Researcher: The target is flavodoxin from Histomonas meleagridis, and the site is mostly loops, bordered by a helix. The binder is a nanobody, numbered sequentially along its chain.

Target: MIFLITSLMRISSLEGKKVLVAFYTKTGTTKQVADIIKENIDGDIFQIQTLTPYPDDHDMLIGQVKKELKNENFPEIVSKGDIANYGVIFVGSPCWWSRLSCPVATFLKSSNFSGKIIIPFVTHGGSGIAFTVNDIKKYAPGAKVLGGAAFGDKRWVRQFQRSEVEHWLNGINL

Starting nanobody: EVQLVESGGGLVQAGGSLRLSCVASGIDIEEEELAWYRQPPGNERDWVATINDFGAAYADSVKGRFTVSRDNAKNTLYLQMNSLEPEDTATYYCWDVLRRIWGQGTLVTVSS

Predicted starting complex, target first:
Amino acid sequence: MIFLITSLMRISSLEGKKVLVAFYTKTGTTKQVADIIKENIDGDIFQIQTLTPYPDDHDMLIGQVKKELKNENFPEIVSKGDIANYGVIFVGSPCWWSRLSCPVATFLKSSNFSGKIIIPFVTHGGSGIAFTVNDIKKYAPGAKVLGGAAFGDKRWVRQFQRSEVEHWLNGINL
Amino acid sequence: EVQLVESGGGLVQAGGSLRLSCVASGIDIEEEELAWYRQPPGNERDWVATINDFGAAYADSVKGRFTVSRDNAKNTLYLQMNSLEPEDTATYYCWDVLRRIWGQGTLVTVSS
């Protein structure tokens, strides 16, 4: 006997809206959150990809990130996607050096987000949400940017629980 | 060997102030991303503030009351806590974000 568990949690404040889940990930952690969001909403998913990958070496990665932030010289992305028909956009980013990841900054600067609702979600290794929401507001002027959520380092481990993401989604109020 | 040692905790009445210190050894705090966390009794550790060379960010619950700063010459991270409330009662920890190193903690008790 095949047991099918269909646990569709429709977030009532999102019903009837066109929703996009846009995210960048280097190591897959932000993608894991994006996938959980996608399982719980009726919407589309868009992965932001840099034209040139960041280095795998941690020290080289941080050095490049600091330079990009200091000079505001953000990396090119492969595609800016098409956000025009979406009223609600989940924007997912790792938190690097207390800031929004630079690829997500490029994504936000590449299109007009005025009048759209942005729901941030951030993964981090212990910095907290830091400046990431402020950065999103800076790069998406005219959007309604919600307070968002940060996931990651609970009990100083790297893994969040699925239930934490689902709980957060159920509390969203547009 | 990298170590972070917090101090300055104690008993304080509501509305009062305290300054916590986190003295670092084995690293140069000027080059680091450092955070304060707190663990209320019976609860998980909560993020308080993070500082690096771009600036400082705060949790909403402490914004406007707490200030994080660094004295690079003393290799010390500070947390100035003003307008303390009983809900600020916790063990306070400093944390090196990239190295994933905790201090041992300092207890702050805010009485009504």
């Amino acid at each position: 006997m095949i047991f099918l568990i269909t646990s569709l949690m429709r977030i009532s404040s999102l019903e009837g809206k066109k929703v996009l889940v846009a995210f960048y990930t280097k190591t897959g952690t932000t993608k894991q959150v994006a996938d959980i969001i996608k399982e719980n909403i009726d919407g589309d998913i868009f992965q932001i990809q840099t034209l040139t990958p960041y280095p795998d070496d941690h020290d080289m990665l941080i050095g490049q990130v600091k330079k990009e932030l200091k000079n505001e010289n953000f990396p090119e992305i492969v595609s800016k996607g098409d956000i025009a028909n979406y009223g609600v956009i989940f924007v997912g980013s790792p938190c690097w050096w207390s800031r929004l990841s630079c690829p997500v900054a490029t994504f936000l600067k590449s299109s007009n987000f005025s009048g759209k609702i942005i729901i941030p979600f951030v993964t981090h290794g212990g910095s907290g949400i830091a400046f990431t929401v402020n950065d999103i507001k800076k790069y998406a002027p005219g959007a309604k940017v919600l307070g968002g959520a940060a996931f990651g380092d609970k009990r100083w481990v790297r893994q969040f629980q699925r239930s934490e993401v689902e709980h957060w989604l159920n509390g969203i109020n547009l | 060997e990298v170590q972070l040692v917090e101090s300055g905790g104690g008993l304080v009445q509501a509305g009062g102030s305290l300054r916590l210190s986190c003295v670092a050894s084995g690293i140069d705090i000027e080059e680091e991303e450092l955070a304060w966390y707190r663990q209320p009794p019976g609860n998980e550790r909560d993020w308080v503030a993070t500082i690096n060379d771009f600036g400082a960010a705060y949790a909403d619950s402490v914004k406007g009351r707490f200030t994080v700063s660094r004295d690079n010459a003393k290799n010390t991270l500070y947390l100035q806590m003003n307008s303390l409330e009983p809900e600020d009662t916790a063990t306070y920890y400093c944390w090196d974000v990239l190295r994933r190193i905790w201090g041992q903690g300092t207890l702050v008790t805010v009485s009504s």

How do they meet?

Modeller: Every structure and outcome here is computed, and none is measured. The binder's CDRs gather around target Trp97, while binder Tyr37, Trp47 and Thr50 hydrogen-bond to the target backbone at Gly126 and Ser127. Each candidate is compared with the baseline, the best design so far, and its mutations carry forward only if it ranks higher.

Researcher: What does Asn52Trp + Phe54Thr + Ala56Trp do in CDR2?

Modeller: It ranks far lower. In the baseline, Asn52 hydrogen-bonds to the backbone of target Trp97, Phe54 rests against target Leu69, Lys70 and Trp97, and Ala56 grazes target Phe131. The candidate cannot be placed reliably. Two tryptophans may crowd the loop, but no single mutation can be blamed.

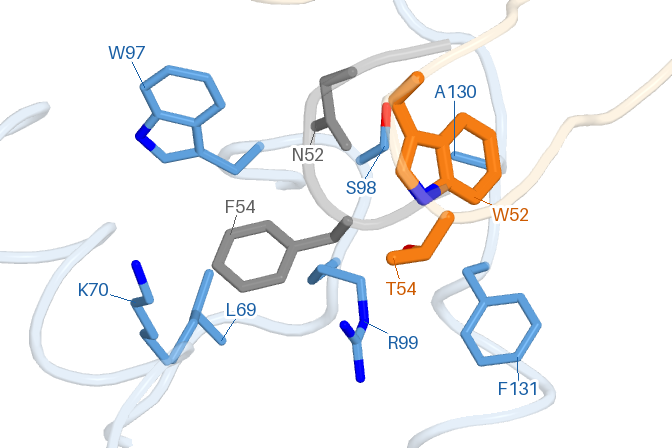
Asn52Trp and Phe54Thr near target Trp97 and Phe131, with old side chains gray, new ones orange and target residues blue. These views use one predicted model apiece and draw its polar contacts as dashes; the text follows the consensus of the predictions, so the two can differ.

Researcher: And Gly55Tyr, in the same loop?

Modeller: It is much less likely to bind, by the model. Gly55 only brushes target Phe131, and with tyrosine no dependable arrangement emerges. The loop may need glycine's small size or backbone freedom.

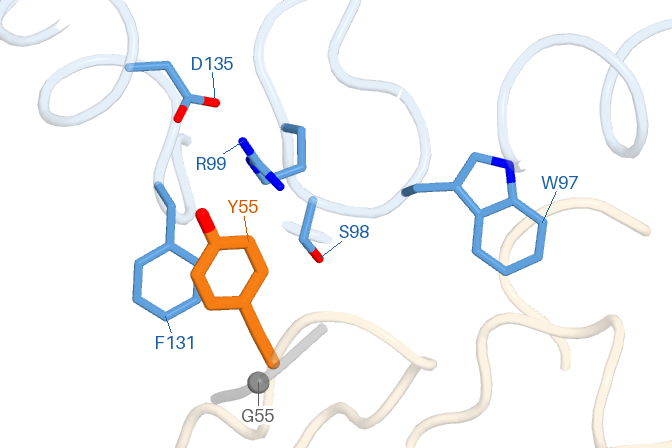
Gly55Tyr beside target Arg99, Phe131 and Asp135.

Researcher: What about Asn52Arg alone?

Modeller: The modelled interaction gets weaker. Arginine keeps asparagine's contacts with target Trp97 and adds packing against target Ser98. However, binder Phe54 leaves target Leu69 and Trp97 for Phe131, suggesting that the longer side chain disturbs its neighbour.

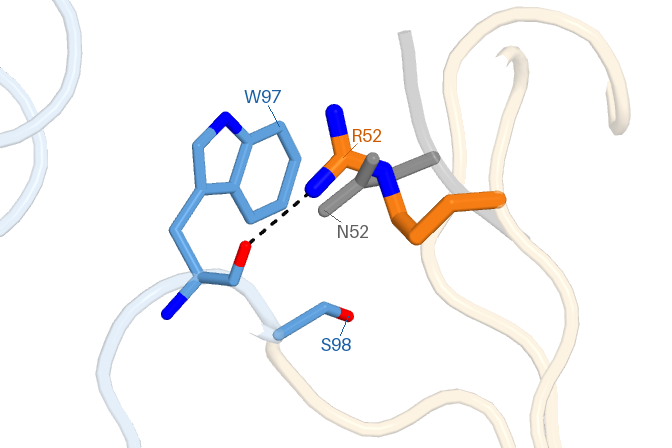
Asn52Arg with target Trp97 and Ser98.

Researcher: How does Glu31Leu + Asn52Ser + Phe54Gln fare, across CDR1 and CDR2?

Modeller: It ranks higher and becomes the baseline. Position 31 stays peripheral, while Ser52 hydrogen-bonds to target Ser98 instead of the Trp97 backbone. Gln54 gives up target Leu69 and Lys70, lies against Trp97, Ser98, Arg99 and Phe131, and hydrogen-bonds to Arg99. Polar side chains seem to suit this partly polar patch, though this candidate cannot separate the three contributions.

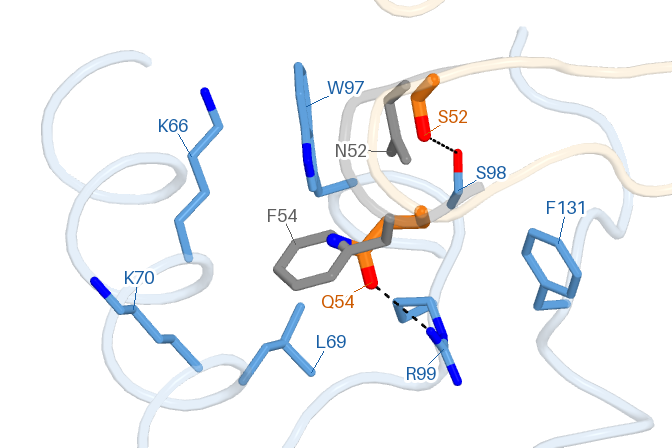
Phe54Gln and Asn52Ser among target Trp97, Ser98, Arg99 and Phe131.

Researcher: What happens with Glu32Tyr in CDR1?

Modeller: It makes a poorer predicted binder. Both side chains merely skim target Trp97, so the contacts do not explain the drop.

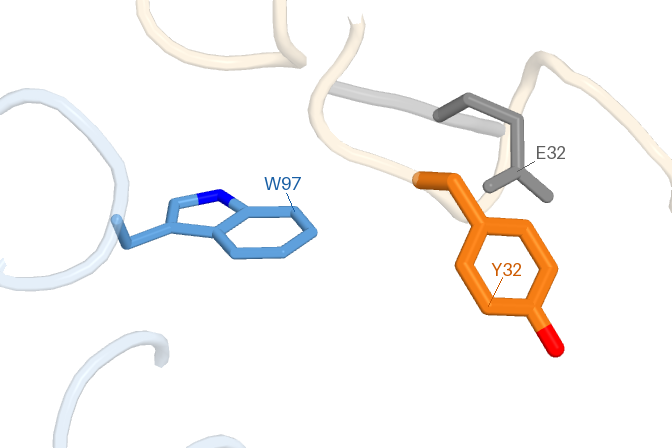
Glu32Tyr near target Trp97.

Researcher: And Trp95Leu in CDR3?

Modeller: The modelled interaction gets stronger, so Leu95 is kept. Tryptophan contacts target Gly126 and Trp156, whereas leucine retains only Gly126. A smaller hydrophobic residue may fit more comfortably against this loop, although the contacts alone do not account for the gain.

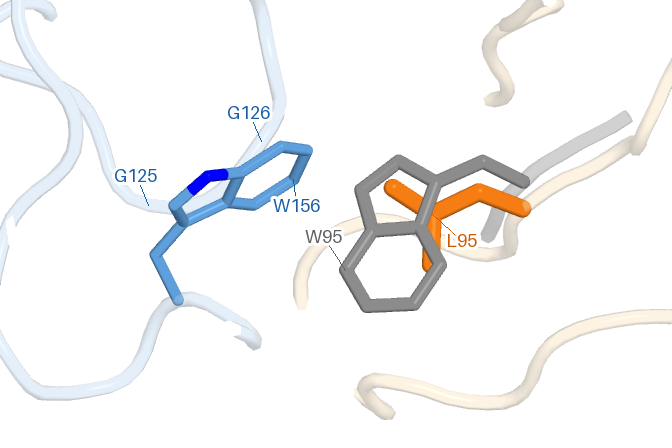
Trp95Leu with target Gly125, Gly126 and Trp156.

Researcher: What does Ala57Val do in CDR2?

Modeller: It ranks far lower. Alanine's methyl group sits against target Ala130 and Phe131, and the valine candidate has no trustworthy placement. There may be too little room for a branched side chain.

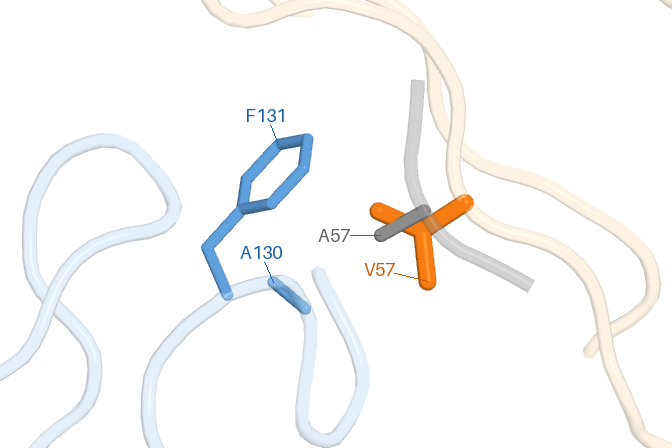
Ala57Val facing target Ala130 and Phe131.

Researcher: How about Ala35Thr + Asp53Ile + Arg100Ser, one in each CDR?

Modeller: Binding becomes much less likely, by the model. In the baseline, Ala35 grazes target Gly126, Asp53 hydrogen-bonds to target Trp97, and Arg100 lies against target Arg155. Isoleucine cannot make a side-chain hydrogen bond, but the new complex is too uncertain to show what matters.

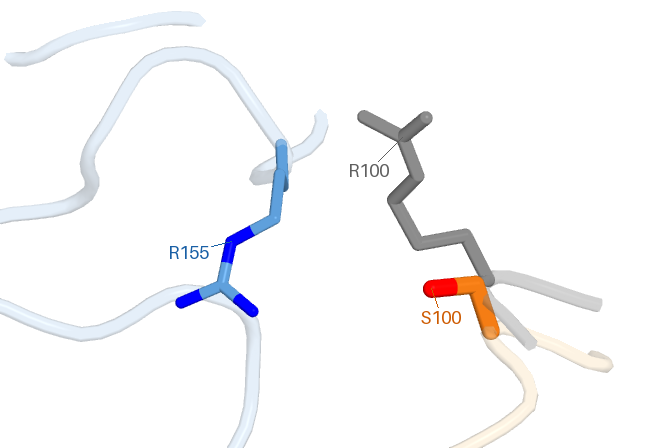
Arg100Ser near target Arg155.

Researcher: And Ala57Gly?

Modeller: It is a far poorer predicted binder. Without the methyl group, packing against target Ala130 and Phe131 fades to a light touch, and the backbone may loosen. Together with valine, this suggests a space sized for alanine.

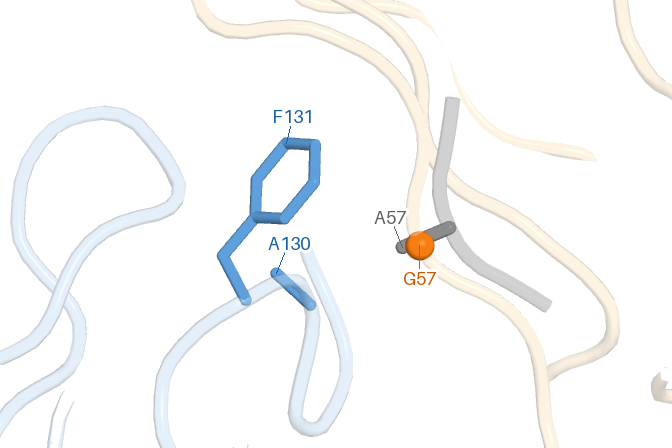
Ala57Gly beside target Ala130 and Phe131.

Researcher: What about Gln54Phe, restoring the starting residue?

Modeller: The modelled interaction gets much weaker. Phenylalanine lies against target Lys66, Leu69, Lys70 and Trp97, losing glutamine's packing with Ser98, Arg99 and Phe131, though a backbone hydrogen bond links it to Arg99. Binder Asp53 trades its hydrogen bond to target Trp97 for a salt bridge with Lys66. This isolates Gln54 as important in the baseline, probably because its amide suits the patch around target Arg99.

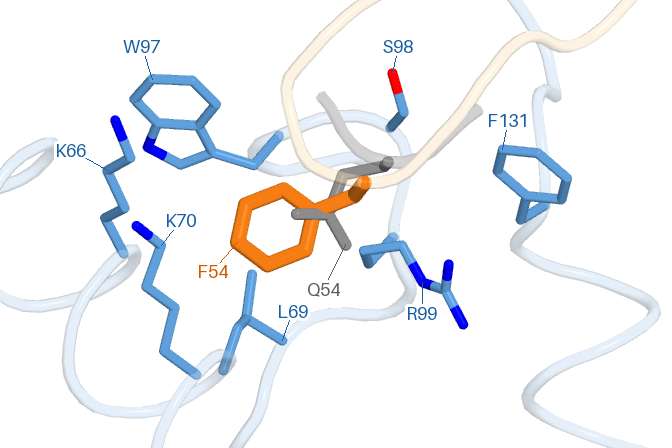
Gln54Phe among target Lys66, Leu69, Lys70, Trp97 and Arg99.

Researcher: How does Asp53Ser + Ala56Gly + Arg100Val do, across CDR2 and CDR3?

Modeller: It ranks far lower. Ser53 still hydrogen-bonds to target Trp97, Gly56 still brushes target Phe131, and Val100 still meets target Arg155. The contacts leave this loss unexplained.

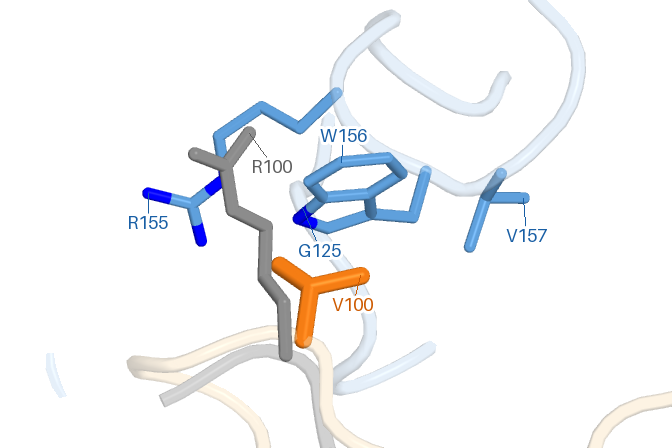
Arg100Val near target Arg155 and Trp156.

Researcher: What does Thr50Asn do in CDR2?

Modeller: It is less likely to bind, by the model. Asparagine keeps the hydrogen bond to the target Ser127 backbone and adds one to target Ser98. But threonine's packing against Ser127 disappears, and binder Gln54 loses target Phe131. The extra hydrogen bonding apparently does not repay the looser fit.

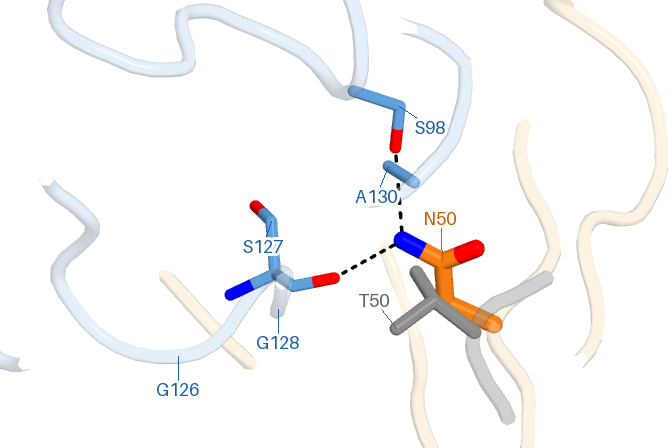
Thr50Asn with target Ser98 and Ser127.

Researcher: And Leu98Asn in CDR3?

Modeller: It gives a better predicted binder and joins the baseline. Asparagine preserves leucine's packing against target Ile62 and Trp97 and adds a hydrogen bond to target His58. Being similar in size, it plausibly fills the same space while offering the histidine a polar partner.

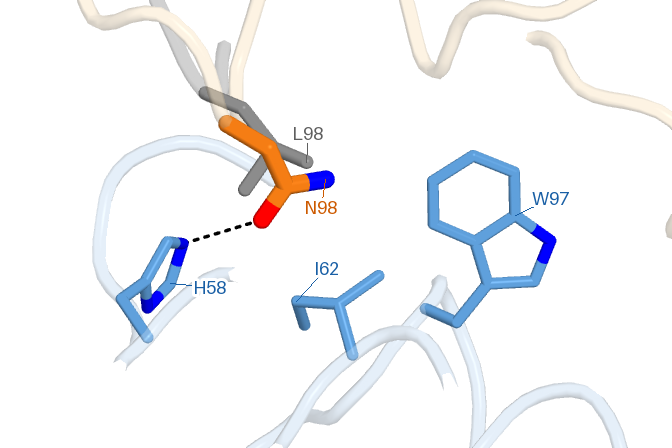
Leu98Asn among target His58, Ile62 and Trp97.

Researcher: What happens with Glu32Arg + Ala35Phe + Arg100Pro, in CDR1 and CDR3?

Modeller: The modelled interaction gets far weaker. Position 32 stays marginal. Phe35 presses against target Gly126 and Ser127, a loop alanine hardly reaches, while binder Leu95 and Val97 lose their packing there, perhaps displaced by the ring. Pro100 removes a positive charge near target Arg155 but also loses target Trp156. The individual effects cannot be separated.

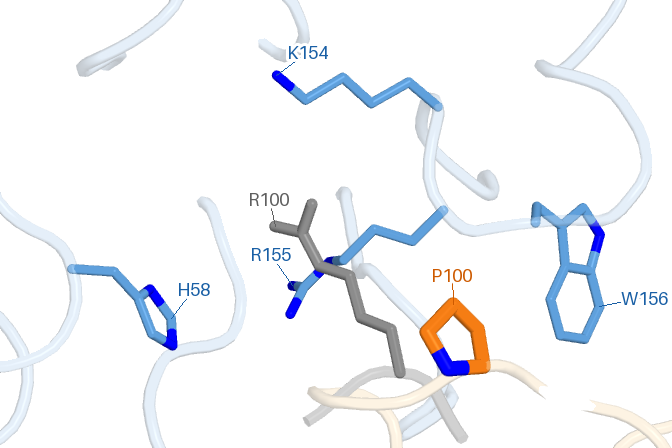
Arg100Pro near target Arg155 and Trp156.

Researcher: How about Thr50Ser?

Modeller: It ranks lower. Serine keeps the hydrogen bond to the target Ser127 backbone but loses the packing there, and binder Asn98 loses its packing with target Trp97. As with Thr50Asn, the result suggests that threonine's methyl group matters alongside its hydroxyl.

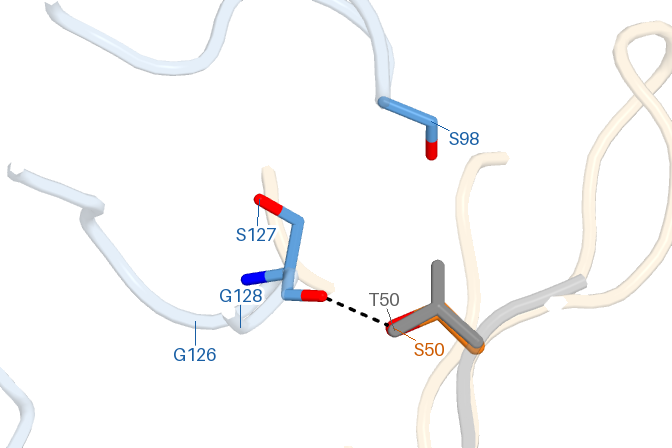
Thr50Ser beside target Gly126, Ser127 and Gly128.

Researcher: And Glu32Asp + Ala35Val + Arg100Pro?

Modeller: It is a much poorer predicted binder. Positions 32 and 35 still touch the target only lightly, and Pro100 here retains target Trp156. Elsewhere, binder Trp47, Thr50 and Asp53 each lose a contact, with target Ala130, Ser127 and Trp97 respectively. New contacts from binder Tyr37 to target Val157 and from binder Asn98 to target His58 seem not to compensate.

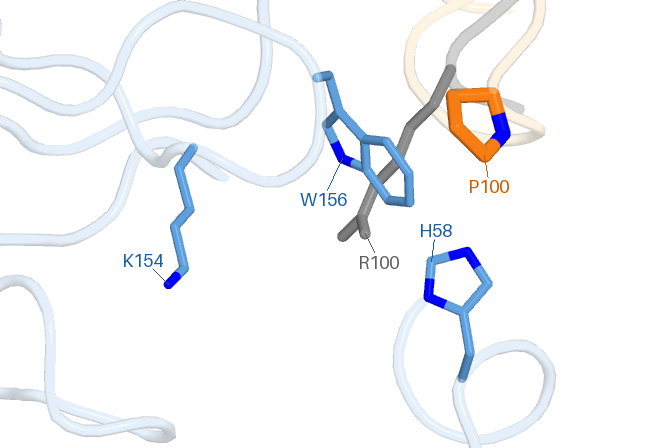
Arg100Pro with target His58, Lys154 and Trp156.

Researcher: Which design is best overall?

Modeller: The one carrying Glu31Leu + Asn52Ser + Phe54Gln + Trp95Leu + Leu98Asn. It ranks far higher than the start, and its interface is confidently predicted.

Final nanobody: EVQLVESGGGLVQAGGSLRLSCVASGIDIELEELAWYRQPPGNERDWVATISDQGAAYADSVKGRFTVSRDNAKNTLYLQMNSLEPEDTATYYCLDVNRRIWGQGTLVTVSS

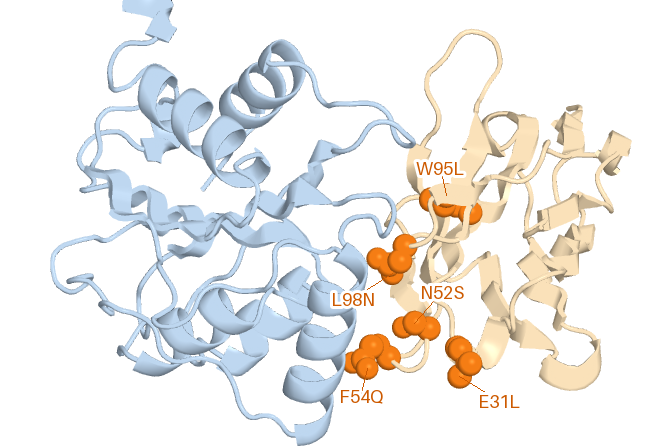
The whole final complex, with the target pale blue, the binder pale orange and the mutated side chains as orange spheres.

Researcher: What does this target want from a binder?

Modeller: The predictions favor a close fit along the target loop from Gly126 to Phe131. Binder Tyr37, Trp47 and Thr50 combine packing with hydrogen bonds to its backbone, and threonine does better than serine or asparagine at 50. Alanine suits position 57, and leucine is preferred to tryptophan at 95, alongside binder Val97.

Around target Trp97, they favor polar side chains that also pack: binder Gln54 reaching target Arg99, and binder Asn98 reaching target His58. Binder Glu33 and Asp53 hydrogen-bond to target Ser98 and Trp97, and farther away binder Glu44 forms a salt bridge with target Arg158, though none of these three is varied alone.

The predictions argue against tyrosine at binder positions 32 and 55, arginine at 52, phenylalanine at 54, and valine or glycine at 57. Combinations altering 35, 53, 56 or 100 also rank far lower, without a clear individual cause. An added hydrogen bond appears most useful when the packing around it survives.